The target is an archease domain-containing protein from Euryarchaeota: MSFEEIPHTADIKIRARAPTLASLFSEILKALMQVMYGESRGKTLKKEISLTGEDTESLLLDFLSEILYISEVEAIVFADARIIIKNNALHAVLQGEPFDIRKHSGGTEVKGISYSGLLISSDANGYMAEIVFDV

The starting design is an 86-residue minibinder: EEFVRVRLPSGRLLRVPFSILRAALPPGVRLDDIVHVAAKEKLDKDGEMYIRLAIVYRAPGSRRADRDEGIHFLSFPREEAEALLQ

In silico complex, binder last:
């Protein structure tokens, strides 16, 4: 009898910093999209979303999970977002383009956003978050 | 065998047999729980084509944008993908 460890892709942990909570969320969206699709992402279409959460961490998780869902199901690649956050409610105008196999291939397949290890903190200088993308 | 037809962004049609969907779903999730199936053609780091499939299913208690839905992903390398294309 025997076993062996086989090679596998490790999950991706991101640390982001931004002066506001809304800008923090948009930075993490950019990180997710860069991991998945690379740095070349156009802005030829818009999508609007609205979400609510019980707290900031849940709101971020739900936001990124919705981005992942729309991107994979509708074949859209996002470049940026304008985000308004108030009282654990989020409204975003997402800008992106249709997925282009020649432009957006070669990135990392993300299957989910982990709640484990999710951290958001703030001080006088702004916000920081750590989050794990499951791959 | 019965299958689900999924239109790729390229316009090509993918035929995904129920047997593949059933095998991919988490325990306790039935084919009748499937809400949507989407797919994309992608290139890997070596430039080889593969298909990424997204299966959206009803999952009470799941947390995804306040939806009671789960999502499961599959990838098919070129050889398997070609067998599913029309």
């Amino acid at each position: 009898m025997s076993f062996e460890e086989i090679p596998h892709t490790a999950d991706i942990k991101i640390r982001a910093r931004a002066p506001t909570l809304a800008s923090l969320f948009s930075e993490i969206l950019k990180a997710l999209m860069q991991v998945m699709y690379g740095e070349s992402r156009g802005k030829t279409l818009k999508k609007e979303i609205s979400l609510t959460g019980e707290d900031t961490e849940s709101l971020l998780l739900d936001f990124l999970s919705e981005i992942l869902y729309i991107s994979e199901v509708e074949a859209i690649v996002f470049a940026d977002a304008r985000i308004i956050i108030k009282n654990n409610a989020l409204h975003a105008v997402l800008q992106g383009e249709p997925f282009d196999i020649r432009k957006h291939s070669g990135g990392t397949e993300v299957k989910g956003i982990s709640y484990s290890g999710l951290l958001i903190s703030s001080d006088a200088n702004g916000y920081m978050a750590e989050i794990v993308f499951d791959v | 065998e019965e299958f689900v037809r999924v239109r790729l962004p390229s316009g090509r049609l993918l035929r995904v047999p129920f047997s593949i969907l059933r095998a991919a779903l988490p325990p306790g999730v039935r084919l009748d729980d499937i809400v949507h199936v989407a797919a994309k053609e992608k290139l890997d780091k070596d430039g080889e084509m593969y298909i990424r499939l997204a299966i959206v299913y009803r999952a009470p208690g799941s947390r995804r944008a306040d939806r009671d839905e789960g999502i499961h992903f599959l990838s098919f390398p070129r050889e398997e993908a070609e067998a599913l294309l029309q």

The site spans a helical stretch of the target, including E66, Y69, E72 and V73, and a neighbouring region, mostly loop, from F99 to K111. The binder faces it with three strands and a loop. Every structure here is computed, and every change in binding is a model's prediction rather than a measurement.

The first trial is A38R, and computed binding goes down. Binder A38, on strand 3, rests against the target's V73. Arginine keeps that contact but adds no new partner, while the binder's R67 loses its hydrogen bond to target Y69. A long, charged side chain seems a poor match for this small hydrophobic spot.

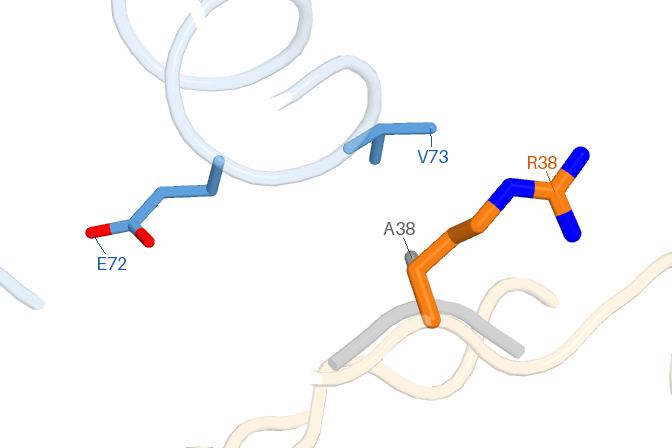
A38R beside target E72 and V73, with the old side chain in gray, the new one in orange and the target's residues in blue. Here and below, any dashes link polar atoms that lie close in one sampled model; a bond that most other predictions lack is treated as absent in the text.

Next comes I71R, a predicted loss. On strand 5, the isoleucine only grazes target Y69 and V73. Arginine lies against Y69, forms a salt bridge with target E66 and hydrogen bonds to the backbone of target S65. However, the binder's R64 and R67 both give up contacts with Y69, so the newcomer may be displacing useful interactions.

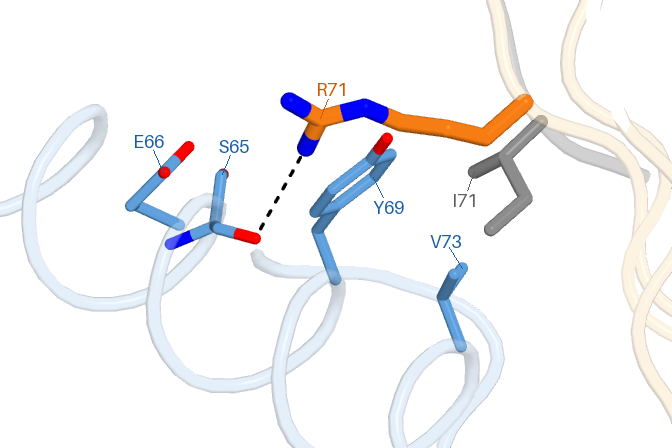
I71R with target S65, E66, Y69 and V73.

With K40R, computed binding stays about level. The strand 3 lysine hydrogen bonds to target Y37, pairs with the charge of E72 and lies against A75 and F99. Arginine keeps most of this and reaches the backbone of target S71, but loses A75, and binder K42 stops nestling against target E109. The trade looks even, and the starting design stays.

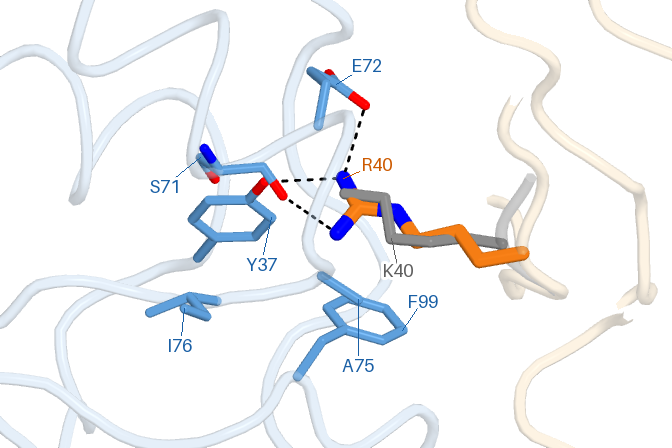
K40R among target Y37, S71, E72, A75 and F99.

F18V+D66R brings a predicted gain and becomes the best design so far. Binder position 18, on helix 1, makes no lasting contact with the target before or after. In the loop, D66 only brushes target T52, whereas R66 forms a salt bridge with target E66 and leans on Y69, as binder R64 and R67 lose contacts with those residues. A positive charge beside a glutamate is the likelier explanation, though neither swap is tried alone.

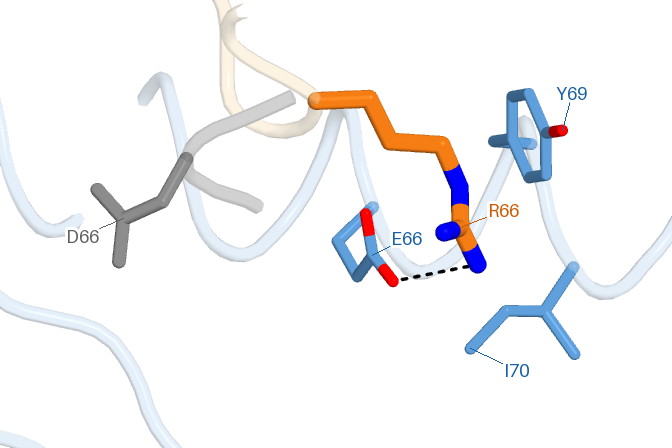
D66R near target E66, Y69 and I70, with the old binder laid onto the new pose.

Computed binding falls sharply with R52Q+R66A. From strand 4, R52 bridges the target's E72 and E109 and hydrogen bonds to the backbone of V110. Glutamine keeps only a hydrogen bond to E109, and binder K42 loses its hold on that glutamate too. In the loop, A66 settles against target L61 and D62, while binder R67 steps back in at E66 and Y69. Removing positive charge from an acidic surface plausibly hurts, but either swap could contribute.

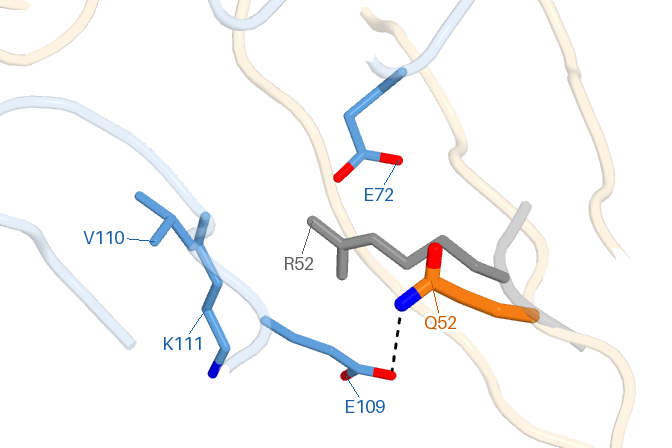
R52Q with target E72, E109, V110 and K111.

L43A+K45F gives a large predicted loss. L43, on strand 3, fits against target I101 and S105, and its backbone hydrogen bonds to S105 and G106. Alanine is left with only glancing contacts. In the adjoining loop, phenylalanine still touches G106 but lacks the hydrogen bond K45 makes to its backbone. The leucine's bulk may hold the strand where its backbone can bond, although the two swaps cannot be separated.

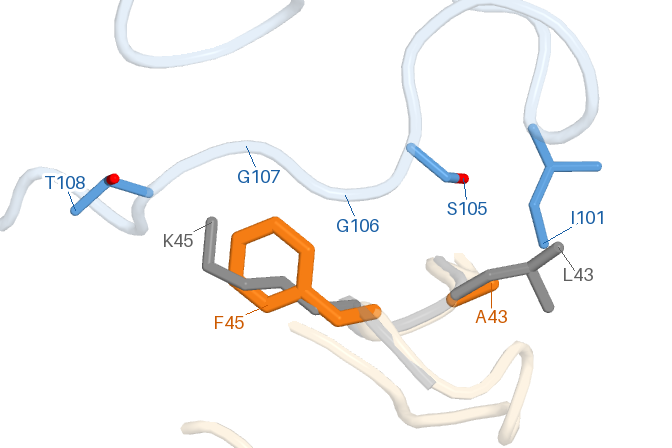
L43A and K45F along target I101, S105, G106, G107 and T108.

The trial of K42Y sends computed binding down. This strand 3 lysine lies on target F99 and forms a salt bridge with E109, and tyrosine keeps only F99. Binder H36 picks up target V73, but L43 and K45 lose their hydrogen bonds to G106. The ring seems to cost both a charge pair and the fit of its neighbours.

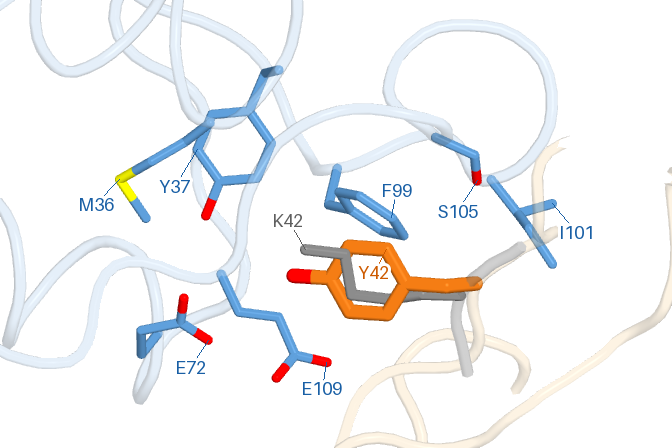
K42Y with target residues including E72, F99, S105 and E109.

For K40M, computed binding goes up, and the swap joins F18V+D66R in the best design so far. Methionine gives up the lysine's hydrogen bond to target Y37 and its salt bridge with E72, and lies against E72, A75 and F99. Binder K42 now pairs with E72 as well as E109. A flexible, nonpolar chain probably suits the hydrophobic surface of A75 and F99, while a neighbour takes care of the charge.

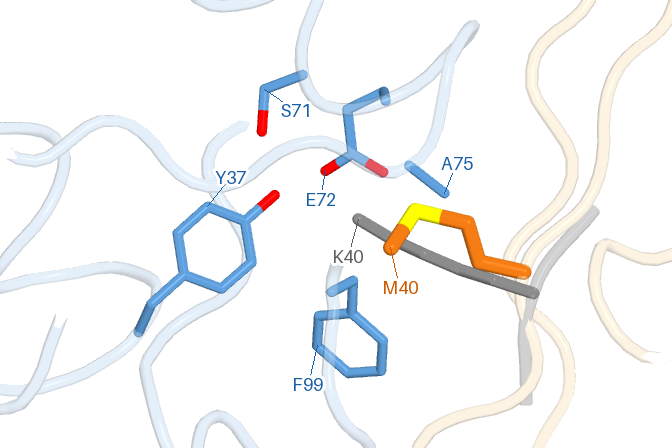
K40M among target Y37, S71, E72, A75 and F99.

R63S leaves computed binding essentially unchanged and is not kept. This loop arginine only skims target L61 and D62, and serine still skims D62. A charge on the fringe, with no firm partner, appears to add little.

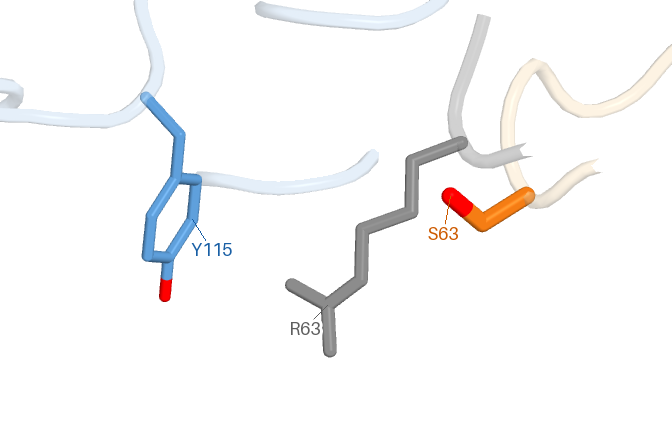
R63S, shown with target Y115.

A38S+K42R produces a steep predicted loss. Serine, more polar than alanine, loosens the contact with target V73. Arginine at binder position 42 keeps target E72 and F99 but lets go of E109. The charge is the same, so the shape of lysine may be what lets it serve both glutamates, though the serine could share the cost.

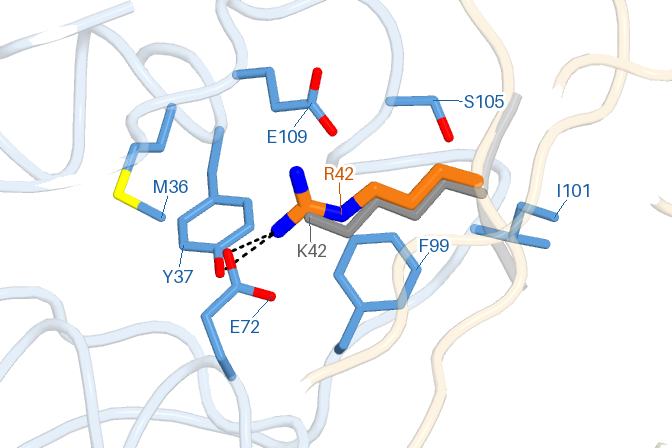
K42R with target residues including Y37, E72, F99 and E109.

With A38V+R66E, computed binding drops. Valine still touches target V73, so the contacts show no clear penalty there. Glutamate in the binder's loop loses the arginine's links to target E66 and Y69, as might be expected of one acid facing another. Binder K42 also sits less closely against target E109.

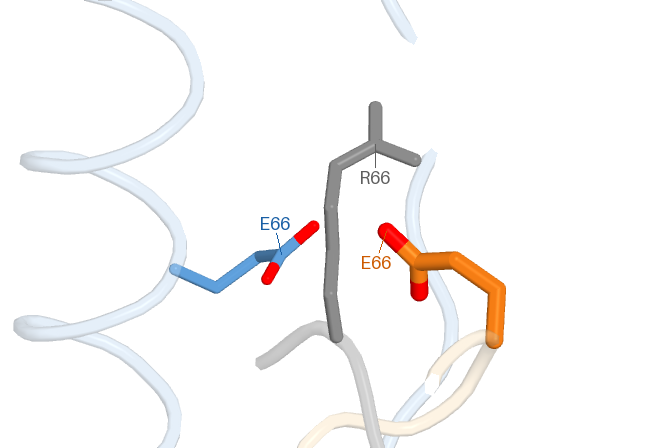
R66E and target E66, with the old binder laid onto the new pose.

K42R+A65I comes out as a predicted loss. In the loop, the larger isoleucine trades alanine's contacts with target D62 and E66 for S65 and Y69. Arginine at binder position 42 again lets go of target E109. New links elsewhere, from binder R67 to target D62 and binder S75 to target E109, apparently do not make up the difference. Both K42R trials include a second swap, but the recurring break with E109 is suggestive.

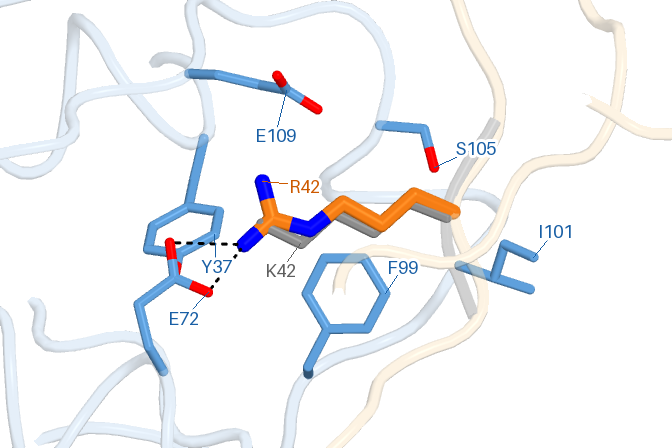
K42R with target E72, F99, I101, S105 and E109.

Computed binding declines with M40F+F73L. Phenylalanine at binder position 40 touches the same target residues as methionine: E72, A75 and F99. On strand 5, binder F73 spans target L68, E72 and K111, while leucine reaches only E72. The K42 salt bridge to E72 also disappears. The shrinking contact at position 73 is the more visible change, but this trial cannot clear M40F.

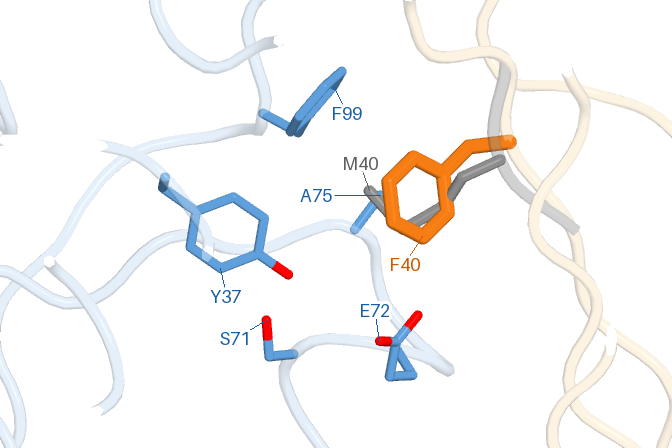
M40F among target Y37, S71, E72, A75 and F99.

R52M+R64Q makes for a large predicted loss. Methionine still lies against target E109, but it cannot form the arginine's salt bridges to E72 and E109 or its hydrogen bond to the V110 backbone. Binder position 64, in the loop, hardly meets the target either way, which points to R52M as the likelier cause. The side chain that suits position 40 is here asked to face a pair of charges.

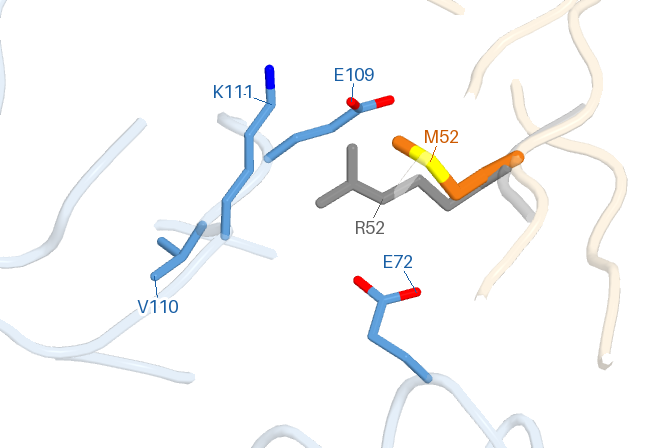
R52M with target E72, E109, V110 and K111.

F73I, tried alone, lowers computed binding. Like leucine, isoleucine keeps target E72 but loses L68 and K111, and binder K42 again parts from E72. Being hydrophobic is apparently not enough here: the broad, flat ring seems needed to cover the patch.

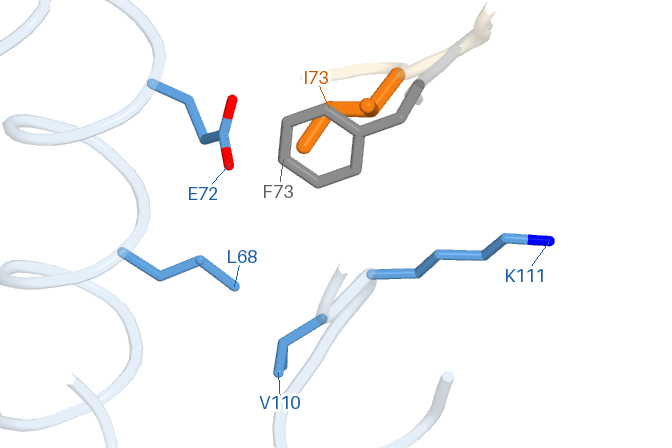
F73I with target L68, E72, V110 and K111.

For E69A, the prediction shows no real change, and the swap is left out. The binder's E69, on strand 5, makes only a passing contact with the target's Y69, and alanine makes none that lasts. There seems to be little to lose at this position.

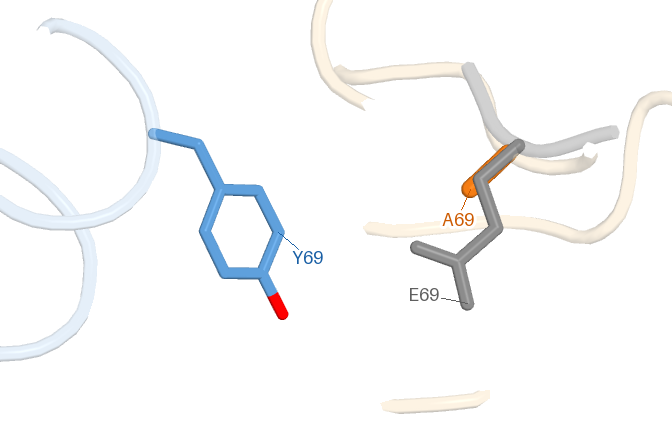
E69A near target Y69.

R52E+E69D results in a predicted loss. Binder position 69 stays on the sidelines, but glutamate at 52 puts a negative charge close to target E72 and E109. Binder K42 loses E109, and F73 loses target L68. Repulsion is a reasonable reading, yet the drop is smaller than in the trials with glutamine or methionine here, which the contacts do not explain. What all three share is the missing arginine.

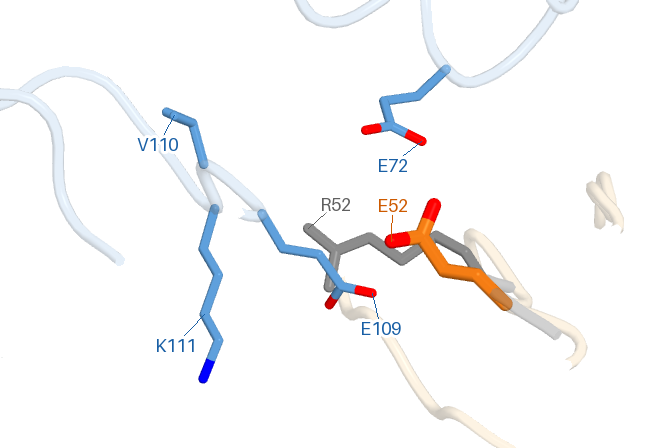
R52E with target E72, E109, V110 and K111.

The best design overall carries F18V+K40M+D66R, and its computed binding is far above that of the start, with a confidently predicted interface: EEFVRVRLPSGRLLRVPVSILRAALPPGVRLDDIVHVAAMEKLDKDGEMYIRLAIVYRAPGSRRARRDEGIHFLSFPREEAEALLQ

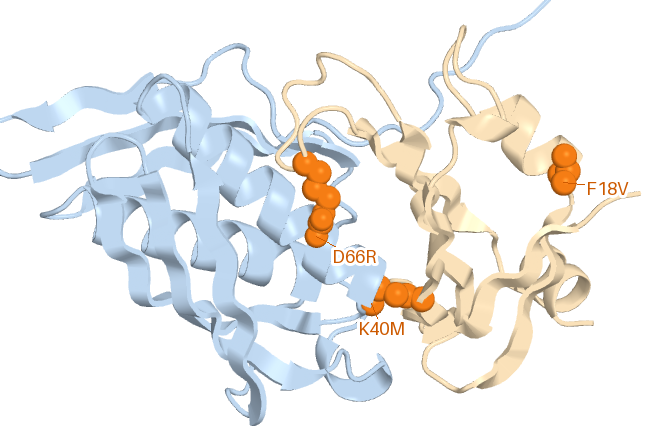
The final complex, with the target in pale blue, the binder in pale orange and the side chains that differ from the start as orange spheres.

For this target, the predictions favor well-placed positive charges set among close-fitting nonpolar side chains. The target's E72 and E109 are best met by arginine at binder position 52 and lysine at 42, with Y50 adding a hydrogen bond to E109. Arginine at binder position 66 suits the target's E66 and Y69.

Around those charges, the modelled interface prefers methionine at binder position 40 against target A75 and F99, phenylalanine at 73 across L68, E72 and K111, and a small alanine at 38 against V73. Binder L43 and K45 appear to secure the target's loop from I101 to G106, while V56 and I71 rest on its Y69. Binder positions 63 and 69 seem to matter little.

The predictions argue against neutral or acidic residues at binder positions 52 and 66, bulkier replacements for K42 and smaller aliphatic ones for F73, though several of these were tried only in pairs. They also discourage arginine at 38 or 71, where it costs neighbouring residues their contacts with the target's Y69.